User: The target is a DGC domain protein from Methanobrevibacter: MVDRIALAPCNGMSPNGLVSRVAVGDCRNENDNAISICMGSTSADIEGKNDEMLKKYPIVAVNGCPNGCVNKILANKGIDVAGTVAVNEILEGFDVSARDPFRLDSEAEECVKIIKDELTKTINKIS

The starting minibinder is: SLEDYYFLYLLAFNEFYNYLPYAMARYIYPEMDKMSKEEAIKLMEKLLKDFKKKLIKKYKKGGTEDAEEVVEEVYEELKDYFLAFVAAQYN

Predicted complex (target, then binder):
Amino acid sequence: MVDRIALAPCNGMSPNGLVSRVAVGDCRNENDNAISICMGSTSADIEGKNDEMLKKYPIVAVNGCPNGCVNKILANKGIDVAGTVAVNEILEGFDVSARDPFRLDSEAEECVKIIKDELTKTINKIS
Amino acid sequence: SLEDYYFLYLLAFNEFYNYLPYAMARYIYPEMDKMSKEEAIKLMEKLLKDFKKKLIKKYKKGGTEDAEEVVEEVYEELKDYFLAFVAAQYN
């Protein structure tokens, strides 16, 4: 049984980046064993000060777009992920989209709920 | 499990940094037109204190010594930055 699961959301300035960050925030609030990782801090850490923390817990990467920046940043540090959630791919299966990189309207809240549900499934599978 | 002080510091630092965009999206931006700058700053201060308390509680459940000291240190390092960020949105 794993002690904690780390959620690493997209820091991008896109509507799906916002969805990533909000869904992760909701999940870590609702799951006592979930923590979150700041990808800005991770990418700035060229000296490897975060490496022990990054290797301690299984990481779920949550990317806003197909570029997969979270996975690329972690790969550059030699860190494997336990799971990946691609917001853009998941939302393609639903008739909703986020359109604002800063503000959540009702449609964006529906996007967040969809991604939160997928994150919860991923957390449960890894646990 | 027993975790050293620096490990917890990094953990708390990551959690607080992710909290800023989360709190802005969930609590500040939706109500910005209904709040003065001063009201928004006070709301963010309340949100940060509440998040601090929840984080301390979470780390204590994990059996972590120094949970309160570490989280308080990170909170004190970041709170003025977060409050200034909120104030800047009103310009």
């Amino acid at each position: 049984m794993v002690d904690r699961i780390a959620l690493a959301p997209c820091n991008g300035m896109s509507p799906n980046g916002l969805v990533s960050r909000v869904a992760v925030g909701d999940c870590r609030n609702e799951n006592d064993n979930a923590i979150s990782i700041c990808m800005g801090s991770t990418s700035a850490d060229i000296e490897g000060k975060n490496d022990e923390m990054l290797k301690k817990y299984p990481i779920v990467a949550v990317n806003g777009c197909p570029n997969g920046c979270v996975n690329k940043i972690l790969a550059n540090k030699g860190i494997d992920v336990a799971g990946t959630v691609a917001v853009n791919e998941i939302l393609e299966g639903f008739d909703v989209s986020a359109r604002d990189p800063f503000r959540l309207d009702s449609e964006a809240e529906e996007c967040v709920k969809i991604i939160k549900d997928e994150l919860t499934k991923t957390i449960n599978k890894i646990s | 499990s027993l975790e050293d002080y620096y490990f917890l510091y990094l953990l708390a630092f990551n959690e607080f940094y992710n909290y800023l965009p989360y709190a802005m999206a969930r609590y500040i931006y939706p109500e910005m037109d209904k709040m003065s700058k001063e009201e928004a700053i006070k709301l963010m201060e309340k949100l940060l204190k509440d998040f601090k308390k929840k984080l301390i509680k979470k780390y204590k459940k994990g059996g972590t010594e120094d949970a309160e000291e570490v989280v308080e240190e990170v909170y004190e390092e970041l709170k003025d930055y977060f409050l200034a960020f909120v104030a800047a949105q009103y310009n």

Expert: Every structure and binding outcome here is predicted by modelling, not measured.

User: The binder's L11 rests against target M53 and Y57. Is predicted binding lower or higher after L11Y?

Expert: Neither; it is predicted to be essentially the same. Tyrosine keeps both partners, reaches target I35 and I37, and hydrogen-bonds to the M53 backbone. The added contacts bring no clear benefit, so the start remains the parent sequence.

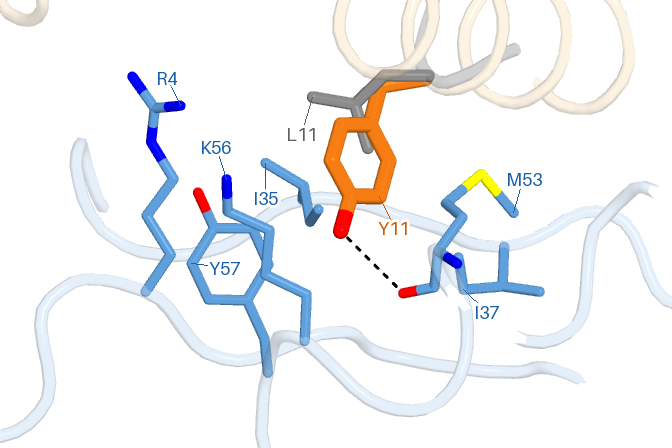
L11Y, with the old side chain gray, the new one orange, and target residues including M53 and Y57 blue. Throughout, dashed lines are the polar contacts of just the one model drawn; the text follows the consensus of the predictions, so the two can differ.

User: Binder L10 touches target N50, while A25 grazes target L18, V22, F102 and L104. Tell me if L10Q+A25G compromises binding.

Expert: It doesn't; it is predicted to strengthen it, and both changes enter the parent sequence. Q10 lies against target K49, and the glycine forms a backbone-to-backbone hydrogen bond with target L104. Losing the methyl group may let the chains approach, though neither change can be credited alone.

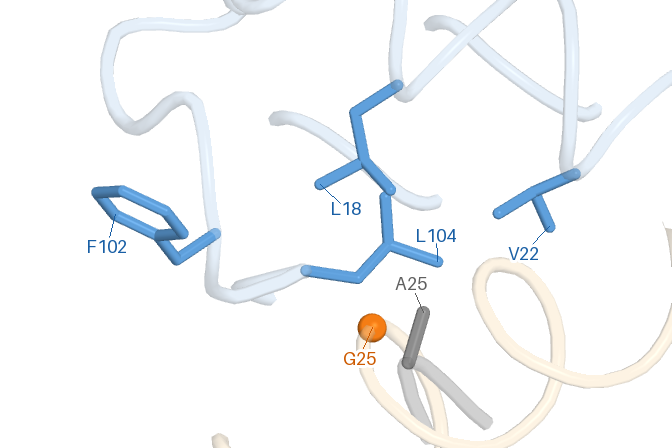
A25G beside target L18, V22, F102 and L104.

User: Binder K58 hydrogen-bonds to the backbone of target R28, N31 and A34, and touches D32. Rate K58W as positive, negative, or null for affinity.

Expert: Strongly negative, by prediction. Tryptophan contacts target R4, R28 and D32, but lysine's hydrogen bonds disappear. An indole probably cannot replace an ammonium group nestled among backbone carbonyls.

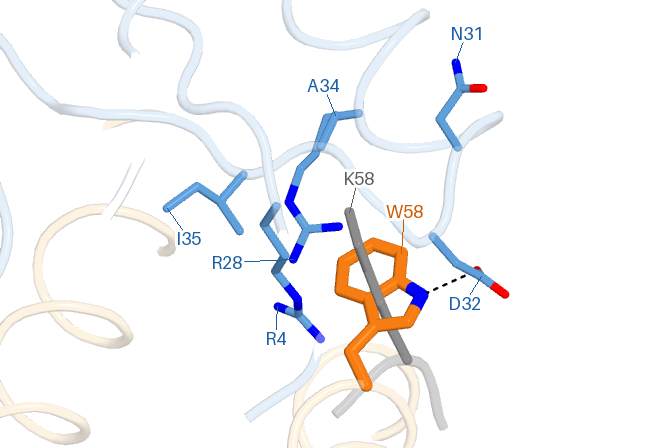
K58W beside target R4, R28, N31, D32 and A34.

User: Binder Y22 lies on target V22 and G25 and hydrogen-bonds to D26 and N29. Does Y22Q help or hurt?

Expert: It hurts predicted binding. Glutamine keeps most of those partners but loses target N29, suggesting that tyrosine's reach and broad ring suit this helix surface.

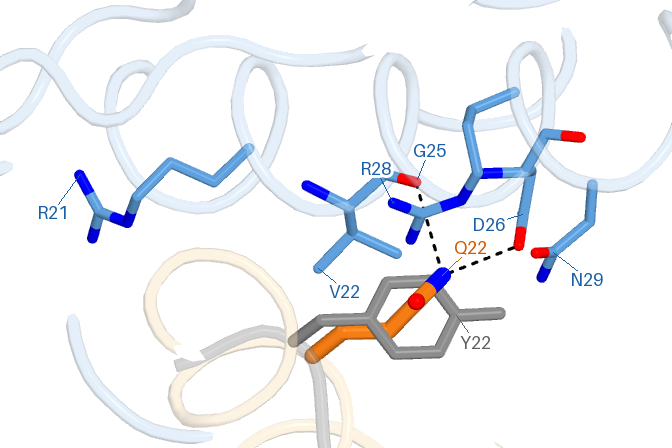
Y22Q beside target V22, G25, D26 and N29.

User: Binder L11 touches target M53, and K58 holds the target backbone at R28, N31 and A34. Is binding lower or higher after L11Y+K58E?

Expert: Much lower, in the prediction. Y11 adds target I35 and Y57. E58 forms a salt bridge with target R28, but gives up the backbone bonds and sits near the like-charged target D32. Since L11Y alone is neutral in the starting design, K58E is the likelier cause.

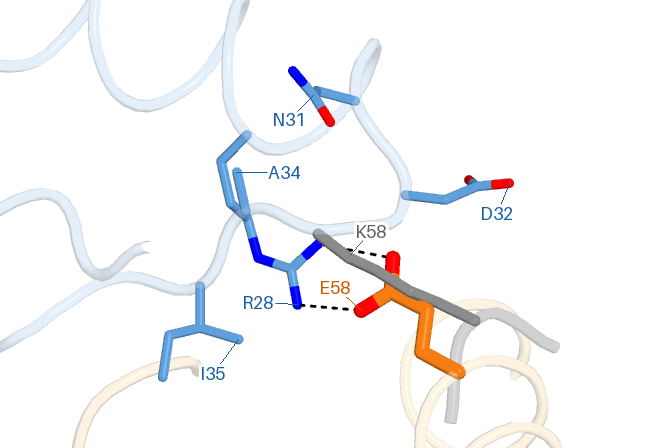
K58E beside target R28, N31, D32 and A34.

User: Binder F7 sits against target E52, M53, K56 and Y57. Tell me if F7L compromises binding.

Expert: No, modelled binding improves, and F7L joins the parent sequence. Leucine touches the same residues, so the contacts don't explain the gain; the smaller side chain may simply fit more comfortably.

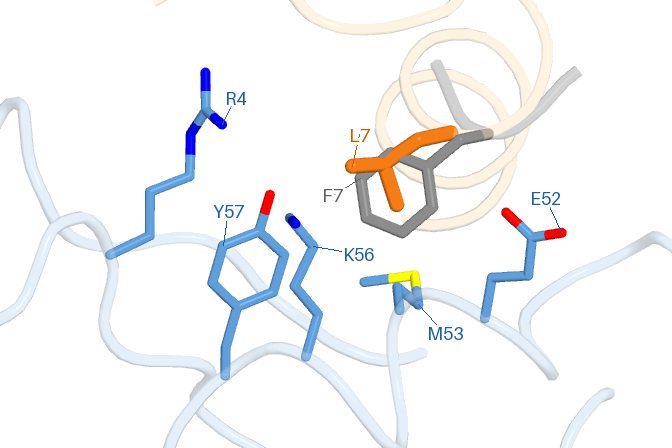
F7L beside target E52, M53, K56 and Y57.

User: Binder Q10 now lies along target G48 to M53, hydrogen-bonding mostly to backbone, and binder G25 bonds to target L104. How does Q10Y+G25W rate for affinity?

Expert: Very negative, the prediction says. Y10 touches target K49, N50 and M53 without hydrogen bonds, and W25 trades the L104 bond for contact with target L18 and F102. Bulk at 25 may hold the backbones apart, but this step doesn't separate the changes.

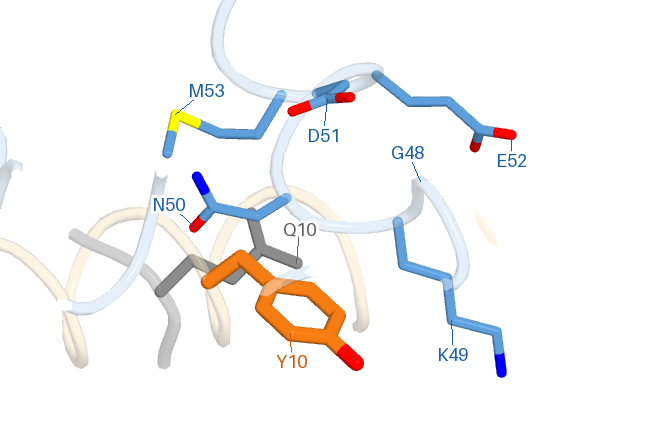
Q10Y beside the target stretch from G48 to M53.

User: Given those hydrogen bonds from Q10 to target D51, E52 and M53, does Q10M help or hurt?

Expert: Neither, as modelled, so Q10 stays. Methionine touches only target K49, which suggests that glutamine's bonds add little overall, perhaps because they replace bonds to water.

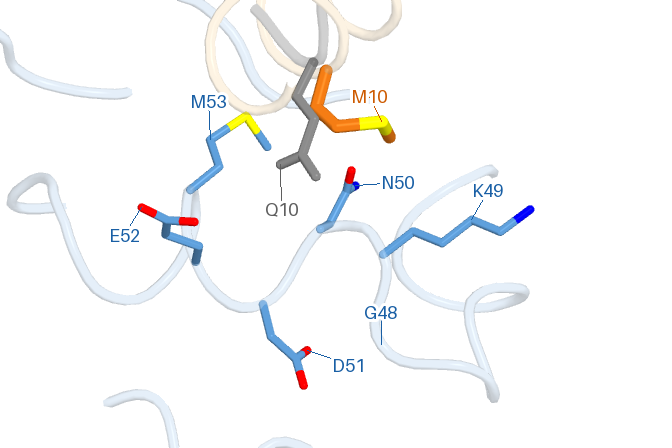
Q10M beside target K49, D51, E52 and M53.

User: Binder K54 has no consistent contact with the target. Is binding lower or higher after K54F?

Expert: Higher, by prediction, and the parent sequence takes on K54F. The ring settles against target N29, and binder K58 no longer has a close like-charge encounter with target R28. Either effect could contribute.

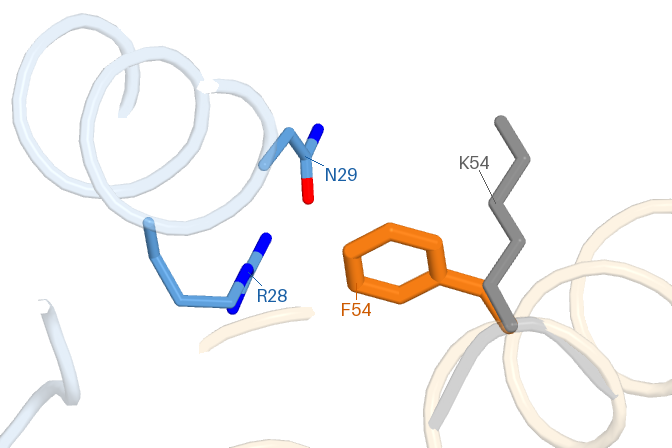
K54F beside target R28 and N29.

User: Binder F51 leans on target R28. Tell me if F51Y compromises binding.

Expert: Yes, predicted binding is compromised. Tyrosine keeps that contact and adds a hydrogen bond to R28, but binder Y22 loses its bond to target N29, and binder K58 again sits near R28's charge. The hydroxyl may unsettle its neighbours.

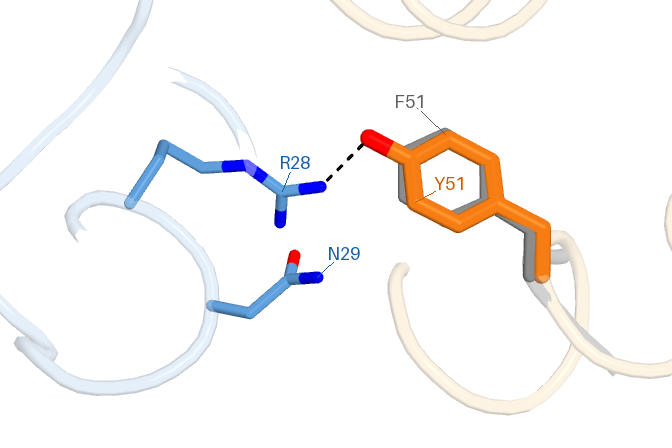
F51Y beside target R28 and N29.

User: Binder Y17 touches target C38, and Y29, in a binder loop, meets target F102 and R103. Rate Y17V+Y29L as positive, negative, or null for affinity.

Expert: Null is the expectation, and neither is kept. Both smaller residues retain those partners, and L29 adds a backbone hydrogen bond to target R103. Neither site appears to need a ring.

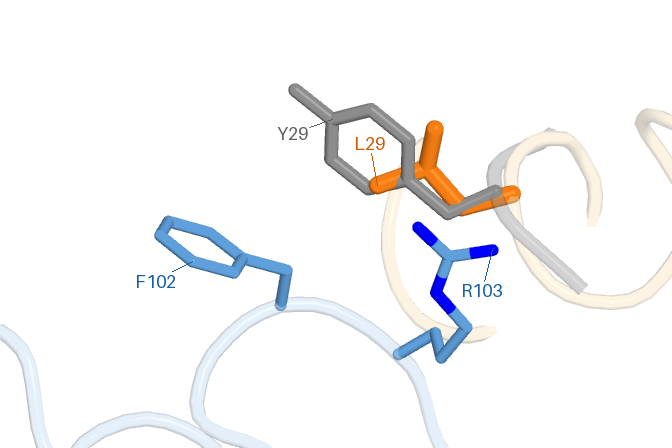
Y29L beside target F102 and R103.

User: Binder E15 forms a salt bridge with target R28, touches I35, and hydrogen-bonds to the side chain and backbone of S36. Does E15H help or hurt?

Expert: It hurts badly in the prediction. The complex cannot be modelled reliably, so there are no new contacts to describe. Histidine presumably lacks the charge and shape to engage R28 and S36 together.

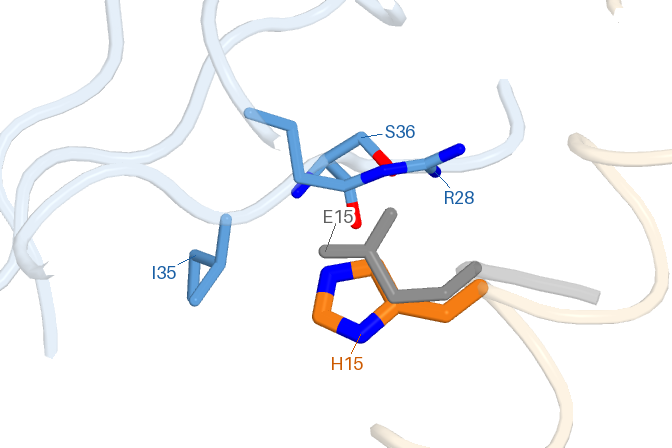
E15H beside target R28, I35 and S36.

User: Binder Y6 rests on target G48 and E52. Is binding lower or higher after Y6D?

Expert: Neither; computed binding is about level, and Y6 stays. Aspartate only brushes E52, while binder E3 gains a salt bridge with target R4 and a hydrogen bond to target Y57, possibly offsetting the loss.

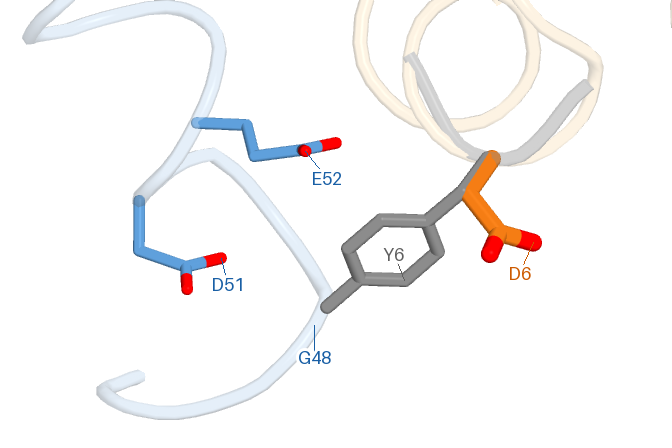
Y6D beside target G48, D51 and E52.

User: Binder Y9 hydrogen-bonds to target K49. Tell me if Y9R compromises binding.

Expert: No, predicted binding is intact, though no better, so Y9 stays. Arginine finds no lasting partner, while binder Q10 picks up a bond to the K49 backbone. The tyrosine's bond seems dispensable.

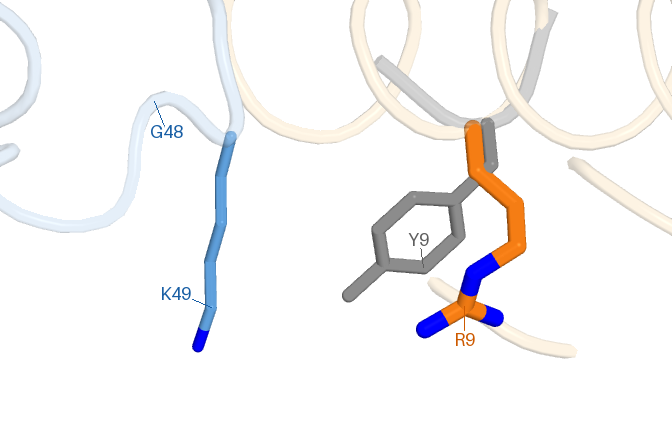
Y9R beside target G48 and K49.

User: Binder Y29 lies against target F102 and R103. Is Y29F positive, negative, or null for affinity?

Expert: Most likely null, as computed, leaving the parent sequence unchanged. Phenylalanine keeps both contacts, so the hydroxyl appears to contribute little.

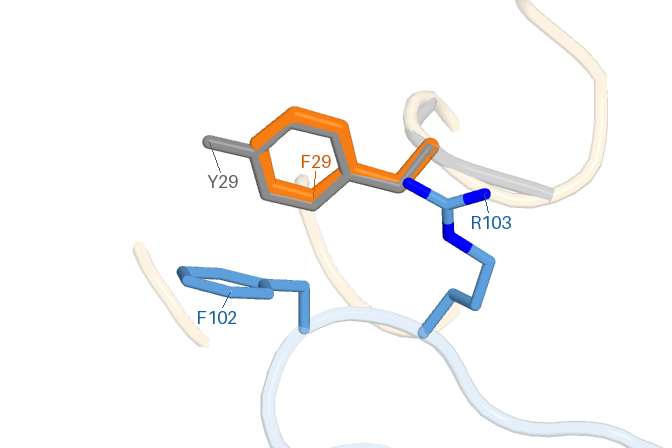
Y29F beside target F102 and R103.

User: Binder E15 pairs with target R28 and hydrogen-bonds to target S36. Does E15N help or hurt?

Expert: It hurts, with a large predicted drop. Asparagine keeps the S36 bonds and still touches target R28 and I35, but cannot form the salt bridge. Together with E15H, this points to glutamate's charge, and perhaps its reach, as the important feature.

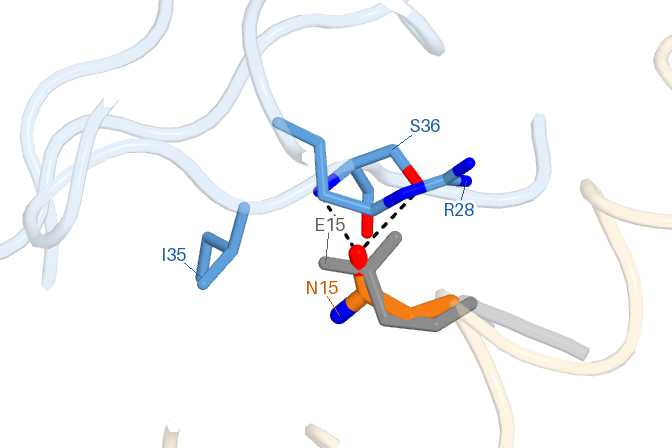
E15N beside target R28, I35 and S36.

User: Binder G25 bonds to the backbone of target L104, and K58 to that of target R28, N31 and A34. Is binding lower or higher after G25E+K58D?

Expert: Far lower, as predicted. E25 touches target L18, V22 and L104, and D58 forms salt bridges with target R4 and R28, but the original backbone bonds vanish at both sites. The new charge pairs apparently cannot compensate, and either change could be responsible.

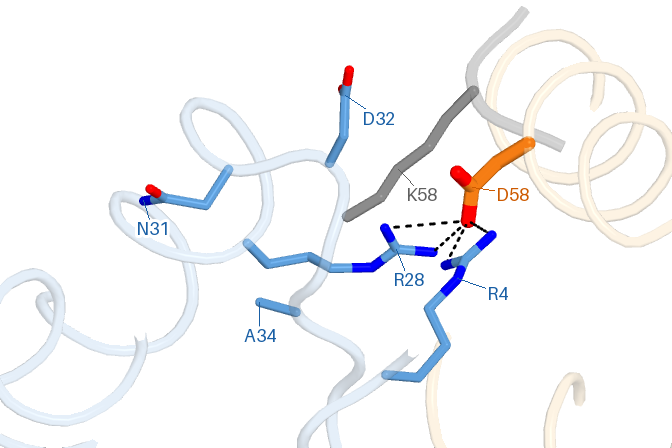
K58D beside target R4, R28, N31, D32 and A34.

User: Which design ranks best overall?

Expert: The one carrying F7L+L10Q+A25G+K54F, predicted to bind far better than the start: SLEDYYLLYQLAFNEFYNYLPYAMGRYIYPEMDKMSKEEAIKLMEKLLKDFKKFLIKKYKKGGTEDAEEVVEEVYEELKDYFLAFVAAQYN

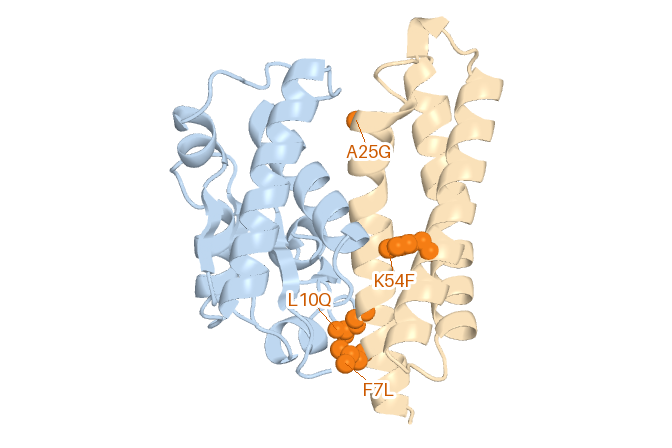
The final complex, with the target pale blue, the binder pale orange, and side chains that differ from the start as orange spheres.

User: What does this target want from a binder?

Expert: The predictions favor two charged anchors: glutamate at binder position 15, engaging target R28 and S36, and lysine at 58, donating hydrogen bonds to the target backbone at R28, N31 and A34. Along the target helix from V22 to N29, they prefer binder tyrosine at 22 and phenylalanine at 51 and 54. Leucine at 7 suits the patch around target M53. Glycine at 25 seems to allow a close approach to target L104, although that evidence comes only from paired changes.

Binder positions 6, 9, 11, 17 and 29 tolerate the replacements tried, and 10 accepts glutamine or methionine. The predictions argue against removing the charge at 15, putting an aromatic or acidic residue at 58, shortening 22 to glutamine, adding a hydroxyl at 51 and, probably, placing a large side chain at 25.